# A nanobody at the surface of a DUF4158 protein

We begin with a nanobody of 120 residues and its target, a DUF4158 domain-containing protein from Gammaproteobacteria.

Here is the target: MPIDFLTEEQKQNYGRYAAEPNEVQLSRYFILDENDLIFIAQRRGDQNRLGIALQLTSVRFLGAFLPDLALVPHNVQTFVATQLSISRTDILAEYAKREPTRWEHYAQIKKYGTVANSRW

And here is the starting design: EVQLVESGGGVVQPGGSLRLSCAASGFRTLLYKMYWYRQAAGIERELIASILPGPATKYVDSVKGRFTISRDNSENTMYLQMNSLRAEDTGLYYCAAASLTNLYDTIDYWGQGTLVTVSS

Folding the sequences together gives this model.
């Protein structure tokens, strides 16, 4: 994505979480719509569903993929996991162990974002 | 002050329709999973439908196809459209809200209830 189209939040946070997102930021960038839920559900296993959902919403908020989902603030992990009915603490460690899955998810998110043409 | 206020209850014939509203004040429903519960005389309050902000919906089997939950996040209001009403649908109908910012499966706020009576 060209840097000229970055939102104000993406300009301030580019590539990393500078702070926990506040309630306005959570509602603007981290709500999963029906299309997002369909996309996420295509992954097998809750660790992959939570992992790809955190990458998807982090790209919307930060403008970049995260190399390590441990960098995602606790309030974001909770907000996204509860929308998926997932316990975040039990499963993100499994996502972190699979580097090829992460690269696959980056590609899947890029394709989804191009087709959806929505929050980018 | 936080409030959930139900309205739209009343007396209706079997096969009829009613539309319930749940107006929220004092908090942003965008950060909450919202619910409809009902309570018939002598029975424990039962969950009948839920809705996420994005919105994804769930229903118990006894109301599927007859009831539709919806929300208007800009008006901070949730709705329940009830069609093909039956005598067993008689009871007090409550809206409820649970924060998506914590993992506890507990209701944070309850409405006062609105009475629905289905009788010939």
């Amino acid at each position: 994505m060209p840097i000229d189209f970055l939102t104000e939040e993406q300009k301030q946070n580019y590539g990393r979480y500078a702070a926990e997102p506040n309630e306005v930021q959570l509602s603007r960038y981290f709500i999963l719509d029906e299309n997002d839920l369909i996309f996420i559900a295509q992954r097998r296993g809750d660790q992959n569903r939570l992992g790809i959902a955190l990458q998807l919403t982090s790209v919307r908020f930060l403008g970049a993929f995260l190399p390590d989902l441990a960098l995602v603030p606790h309030n974001v992990q909770t907000f996204v996991a509860t929308q998926l009915s997932i316990s975040r603490t039990d499963i993100l460690a499994e996502y972190a162990k699979r580097e090829p899955t992460r690269w696959e998810h980056y590609a899947q998110i890029k394709k989804y974002g191009t087709v959806a043409n929505s929050r980018w | 002050e936080v409030q959930l206020v139900e309205s739209g209850g009343g007396v209706v014939q079997p096969g009829g329709s009613l539309r319930l509203s749940c107006a929220a004040s004092g908090f942003r429903t965008l950060l909450y999973k919202m619910y409809w519960y009902r309570q018939a005389a002598g029975i424990e309050r039962e969950l009948i439908a839920s809705i996420l902000p994005g919105p994804a919906t769930k229903y118990v089997d006894s109301v599927k196809g007859r009831f539709t939950i919806s929300r208007d996040n800009s008006e901070n209001t949730m709705y329940l459209q009830m069609n093909s009403l039956r005598a067993e649908d008689t009871g007090l109908y409550y809206c409820a809200a649970a924060s998506l910012t914590n993992l506890y499966d507990t209701i944070d706020y309850w409405g006062q209830g609105t009475l629905v009576t289905v009788s010939s």

Every structure and outcome here is computed, and none has been confirmed by experiment. Numbering runs sequentially along each chain, with no antibody scheme.

The nanobody sits with all three binding loops on the target. In CDR1, Leu30 lies against the target's Ser27 and Ile31, and Leu31 against its Glu23, Ser27 and Phe79. In CDR2, Pro53 also rests on target Ile31. In CDR3, Leu100 meets Phe79, Thr82 and Gln83 on a target helix, with a backbone hydrogen bond to Thr82, while Leu103 covers Thr78 of that helix.

Every edit is on the nanobody, and each mutant is built from, and compared with, the best design so far.

## CDR3 along the helix

Our first mutant takes Thr101 to Leu, and predicted binding is improved. The threonine only grazes the target's Leu26, Thr78 and Phe79, whereas the leucine settles against Asn75 and Phe79. A larger nonpolar side chain plausibly covers that aromatic ring better. Elsewhere, binder Leu103 picks up target Ser87 and Thr89, and binder Leu31 lets go of target Ser27. We carry Leu101 forward.

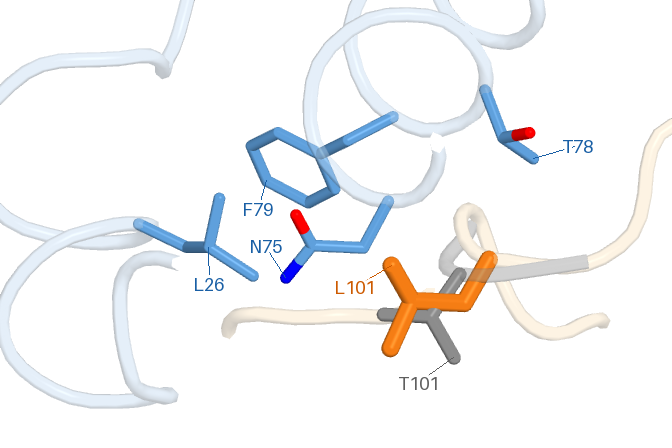
Thr101 to Leu, with the old side chain in gray, the new one in orange, and target Leu26, Asn75, Thr78 and Phe79 in blue. In every panel, a dashed line is a polar contact in that particular model; a bond that most other predictions lack is treated as absent in the text.

Under Leu103 to Asp, predicted affinity goes down sharply. The leucine lies across the target's Thr78, Ser87 and Thr89, and with aspartate the nanobody cannot be placed reliably. Those partners are polar, but they also offer carbon surface, and a short, charged side chain probably pays too much to shed its water there. Leu103 stays.

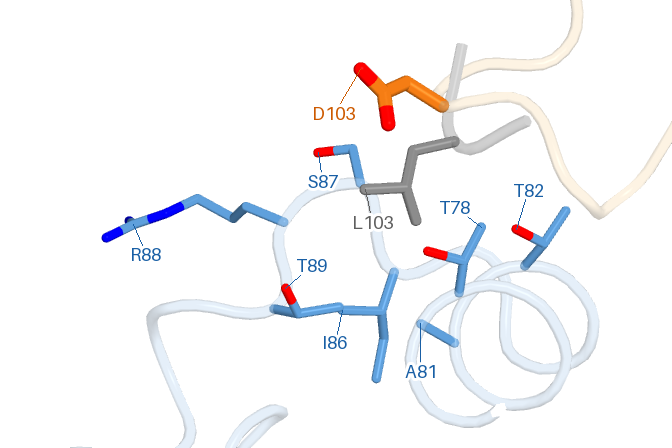
Leu103 to Asp, laid onto the earlier pose, among target residues including Thr78, Ser87 and Thr89.

## Across to CDR2

Now take Pro53 to Tyr. This mutant shows far poorer binding in the prediction. Proline rests on the target's Ile31, and tyrosine leaves no trustworthy arrangement to inspect. The large ring may not fit, or the loop may need proline's constrained backbone. We keep the proline.

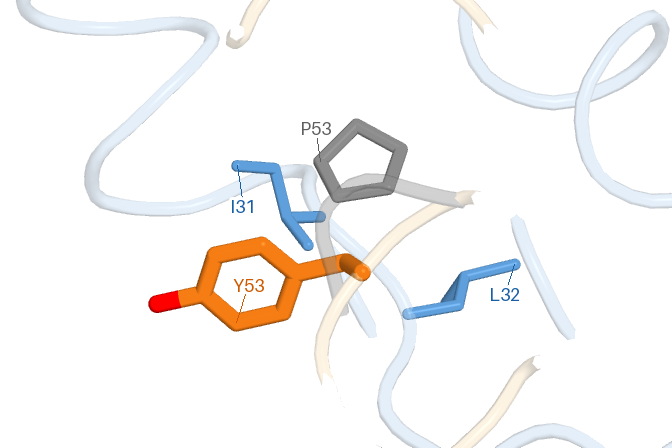
Pro53 to Tyr, laid onto the earlier pose, with target Ile31 and Leu32.

Further along the loop comes Thr57 to Asn, and the computed verdict is a probable impairment. Neither residue keeps a steady hold on the target, so the contacts do not explain this one. Thr57 stays.

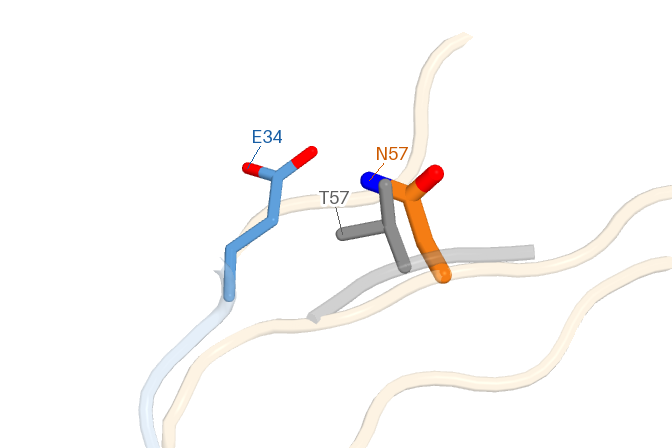
Thr57 to Asn, shown with target Glu34.

## Around the target's Phe79 and Glu23

The next mutant pairs Leu100 to Glu with Asn102 to Leu, and its modelled grip loosens. Glutamate gives up Leu100's packing against the target's Phe79, Thr82 and Gln83, along with the hydrogen bond. Position 102, also in CDR3, goes from skimming target Thr78 and Thr82 to skimming Thr82 alone.

The nanobody also shifts. Its Leu31 gains target Leu26 and Ser27, and its Tyr32 hydrogen-bonds to target Glu23, but its Leu30, Pro53 and Leu103 lose target Ser27, Ile31 and Thr89, respectively. A charge in place of the well-packed leucine is the likelier cause, though we cannot separate the edits. Neither is kept.

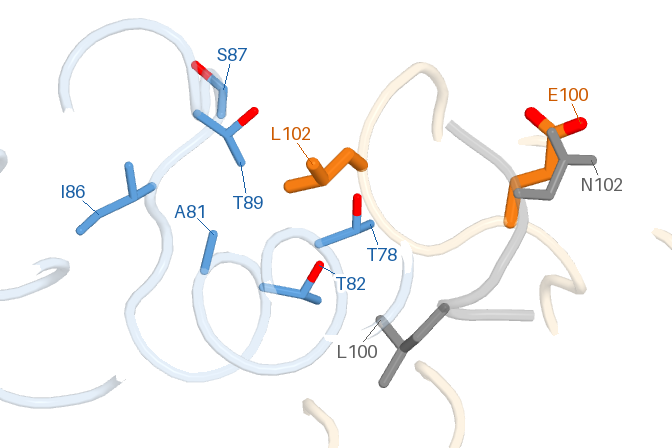
Leu100 to Glu and Asn102 to Leu, with the old binder laid onto the new pose and target residues including Thr78, Ala81 and Thr82.

In CDR1, Leu31 to Asp leaves predicted affinity greatly diminished against the best design so far. The leucine spans the target's Glu23 and Phe79, while the mutant finds no convincing way to sit. Aspartate would take nonpolar cover from the ring and bring a negative charge up to a glutamate, and either could hurt. Leu31 stays.

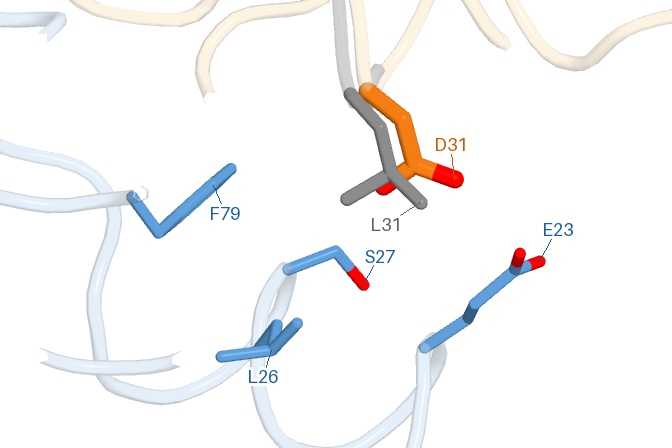
Leu31 to Asp, laid onto the earlier pose, with target Glu23, Leu26, Ser27 and Phe79.

In the same loop we change Arg28 to Asn, and in terms of computed binding, the mutant is improved. Arginine has no lasting contact, and asparagine only brushes the target's Glu23. Meanwhile, binder Leu101 gains packing on target Leu26. So light a touch at position 28 explains little, and the benefit may be indirect. We carry Asn28 forward.

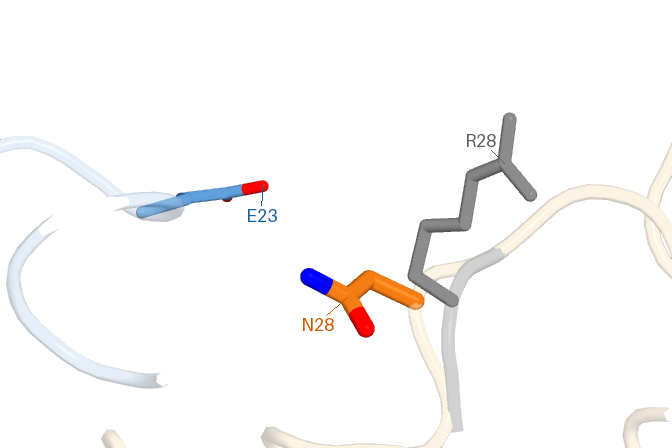
Arg28 to Asn, shown with target Glu23.

## Between the target's Glu34 and Thr82

With Pro55 to Gly and Asp105 to Leu together, expected affinity goes up. In CDR2, position 55 just grazes the target's Glu34 both before and after. In CDR3, an aspartate with no stable partner becomes a leucine resting on target Thr82, whose methyl group offers nonpolar surface. That new packing is a tempting explanation, but glycine also frees the backbone, so the credit belongs to the pair. Both go forward.

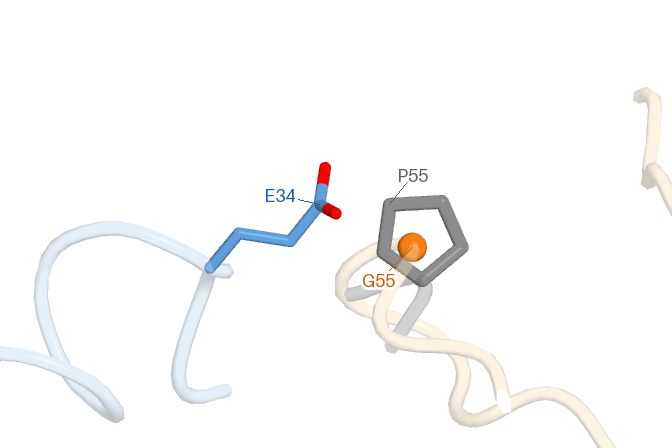
Pro55 to Gly, shown with target Glu34.

Now take that Gly55 to Arg. The mutant shows essentially unchanged binding in the prediction. You might expect arginine to pair with the target's Glu34, but it makes only the glancing contact that glycine does. We stay with Gly55.

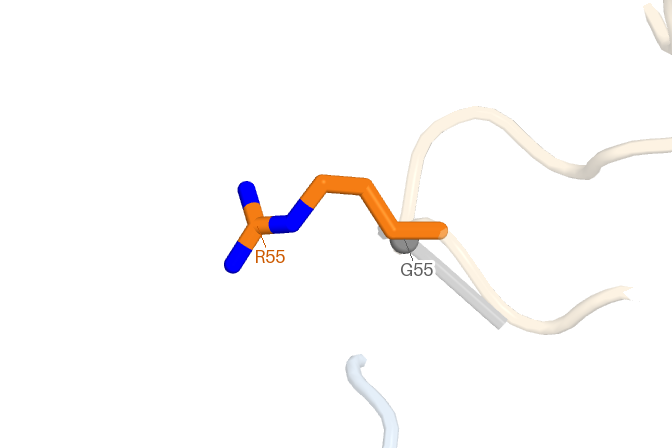
Gly55 to Arg, with no target residue near enough to be drawn.

Leu31 to Asp comes up again on this newer background, and the computation points to a probable impairment, a large one. By now the leucine nestles among the target's Glu23, Leu26, Ser27 and Phe79, and aspartate again leaves no dependable pose. The edits gathered in between seem to do nothing to make an acid welcome here. We keep Leu31.

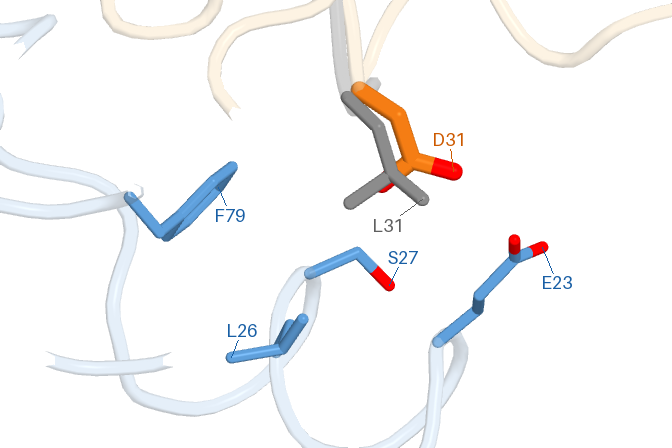
Leu31 to Asp, overlaid on the preceding design's pose, with target Glu23, Leu26, Ser27 and Phe79.

With Asn102 to Asp, the modelled grip neither tightens nor loosens appreciably. Both side chains only skim the target's Thr78 and Thr82. Compare neighboring position 103: here the aspartate presumably stays in water, where its charge costs little. Asn102 remains.

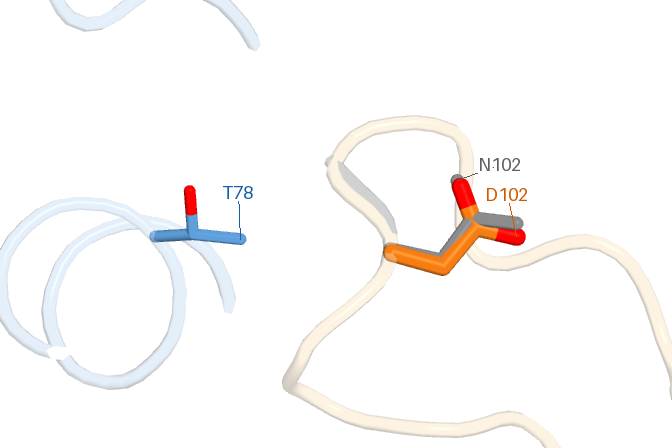
Asn102 to Asp, shown with target Thr78.

Back in CDR2, Ala56 to Arg retains about the predicted affinity of the best design so far. Alanine scarcely reaches the target's Glu34 and Leu37, whereas arginine forms a salt bridge with Glu34 and leans on Leu37. The cost of ordering and partly drying a long, charged side chain may cancel what those contacts earn. Ala56 stays.

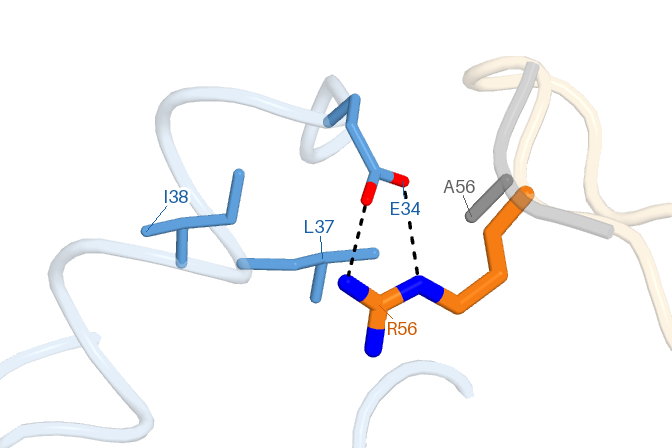
Ala56 to Arg, shown with target Glu34, Leu37 and Ile38.

## Around the target's Gln83 and Ile31

Our next mutant combines Leu52 to Asp with Leu100 to Phe, and predicted binding is severely impaired. In the best design so far, CDR2's Leu52 rests on the target's Gln83, which Leu100 also meets along with Phe79 and Thr82. The mutant has no reliable placement. A buried charge, an oversized ring or both could be responsible, and we keep neither edit.

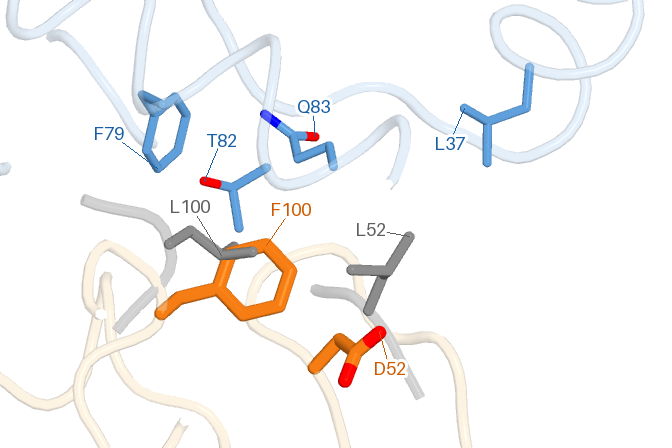
Leu100 to Phe and Leu52 to Asp, shown with target Leu37, Phe79, Thr82 and Gln83.

Under Pro53 to Val, computed affinity goes down steeply. Proline's contact with target Ile31 gives way to a complex too uncertain to read. Valine is nonpolar and close to proline in size, so bulk alone cannot account for both this and the tyrosine result. Proline's particular shape, or its hold on the backbone, is the better inference. Pro53 stays.

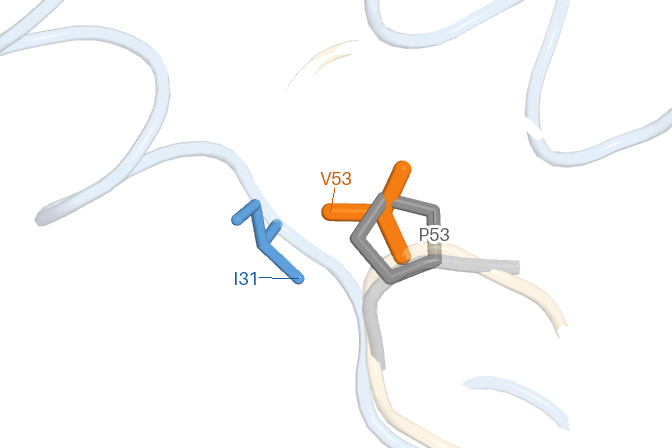
Pro53 to Val, shown with target Ile31.

The Leu30 to Tyr mutant shows about the same predicted binding. Tyrosine lies against the target's Ser27 and Ile31, just as leucine does. This CDR1 position apparently has room for a ring but gains nothing from it, so we keep Leu30.

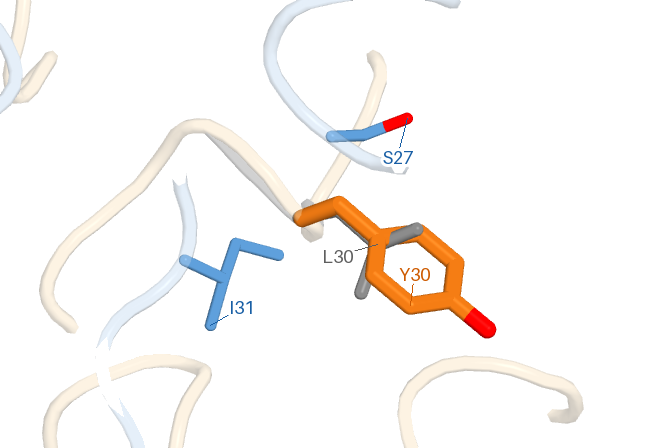
Leu30 to Tyr, shown with target Ser27 and Ile31.

For Gly54 to Asn together with Ala56 to Glu, the prediction is a probable impairment. Glycine brushes the target from Ile31 through Glu34, and asparagine makes a hydrogen bond to the backbone of target Leu32. Position 56 trades light contact with target Glu34 and Leu37 for light contact with Leu37 and Gln83. Elsewhere, binder Pro53, Leu100 and Leu103 lose target Ile31, Gln83 and Ser87, respectively. Losing glycine may strain the loop, or the new glutamate may repel target Glu34, and we cannot tell which. Neither edit is kept.

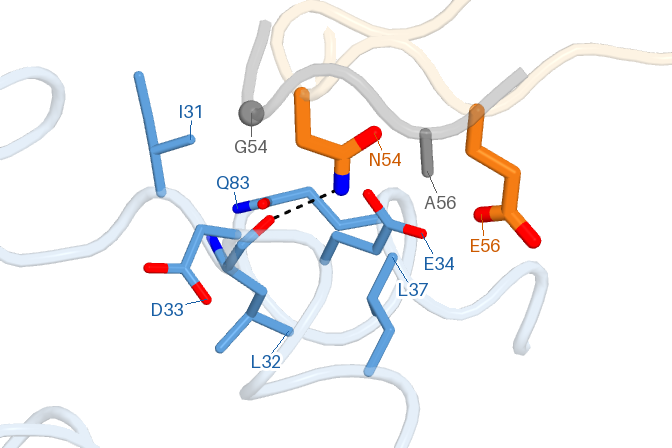
Gly54 to Asn and Ala56 to Glu, shown with target Ile31, Leu32, Asp33, Glu34, Leu37 and Gln83.

With Leu100 to Trp, the modelled grip loosens drastically. Leucine fits against the target's Phe79, Thr82 and Gln83, while tryptophan yields no credible pose. This edit stands alone, so we can attribute the loss to position 100, where the double ring is probably too large. Leu100 stays.

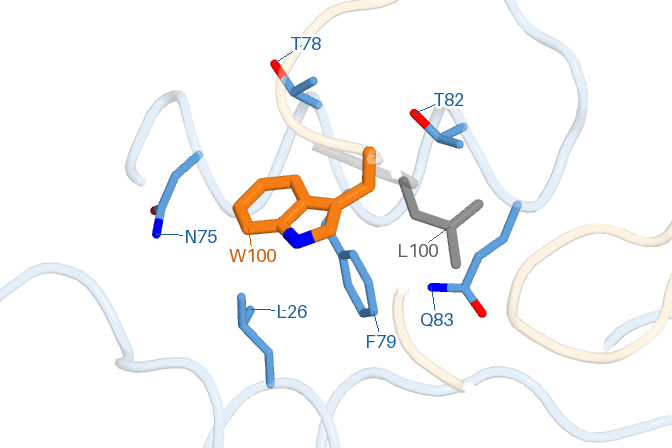
Leu100 to Trp, shown with target Leu26, Asn75, Thr78, Phe79, Thr82 and Gln83.

Gly55 to His with Leu100 to Ala leaves expected affinity far below that of the best design so far. Histidine loses glycine's faint touch on the target's Glu34. Alanine keeps target Phe79, Thr82 and the backbone hydrogen bond, but falls short of Gln83. Binder Pro53 moves from target Ile31 to Phe79 and Gln83, and binder Lys33 meets target Thr82, while binder Leu101 and Leu103 lose target Asn75 and Thr89, respectively. Since position 55 tolerates arginine, we might suspect the space alanine leaves unfilled, but neither edit is tested alone. Both are dropped.

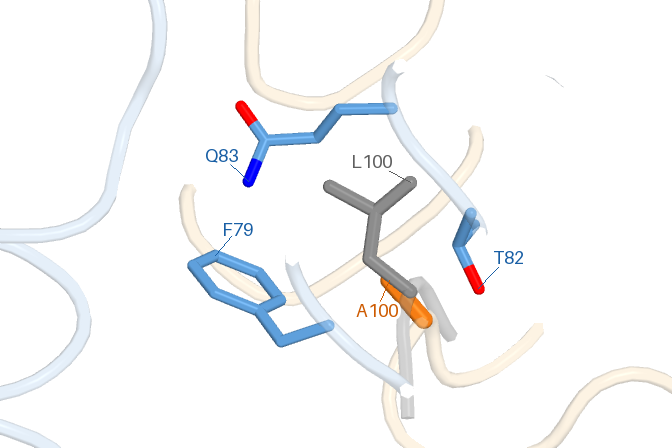
Leu100 to Ala, shown with target Phe79, Thr82 and Gln83.

## The whole interface

The best design of the series carries Arg28 to Asn, Pro55 to Gly, Thr101 to Leu and Asp105 to Leu. It is predicted to bind far better than the start, and its interface is modelled with confidence.

Here is its sequence: EVQLVESGGGVVQPGGSLRLSCAASGFNTLLYKMYWYRQAAGIERELIASILPGGATKYVDSVKGRFTISRDNSENTMYLQMNSLRAEDTGLYYCAAASLLNLYLTIDYWGQGTLVTVSS

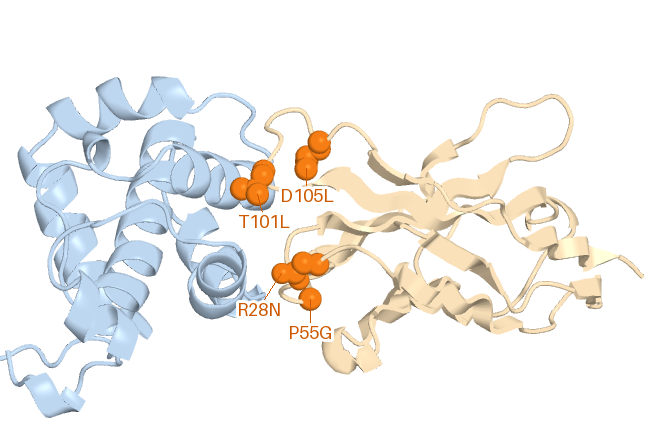
The whole final complex, with the target in pale blue, the binder in pale orange, and side chains that differ from the start as orange spheres.

So what does this target want? The predictions favor a spread of leucines over the helix that bears its Phe79. Binder Leu100 takes Phe79, Thr82 and Gln83, with its backbone bonded to Thr82. Leu101 covers the target's Leu26, Asn75 and Phe79, and Leu103 its Thr78, Ser87 and Thr89, while Leu105 and Leu52 rest on its Thr82 and Gln83, respectively. Binder Leu31 links target Phe79 to Glu23, Leu26 and Ser27. Against target Ile31, the predictions favor proline at binder position 53 and accept leucine or tyrosine at 30. They also prefer asparagine to arginine at 28, and threonine to asparagine at 57, for reasons the contacts leave unclear.

They disfavor aspartate at binder positions 31 and 103, tyrosine or valine at 53, and tryptophan at 100, and every paired mutant that replaces Leu100 also fares worse. Charges added singly at 55, 56 and 102 bring no clear predicted gain, even with a salt bridge. Above all, the predictions favor medium-sized nonpolar side chains, closely fitted around the target's Phe79.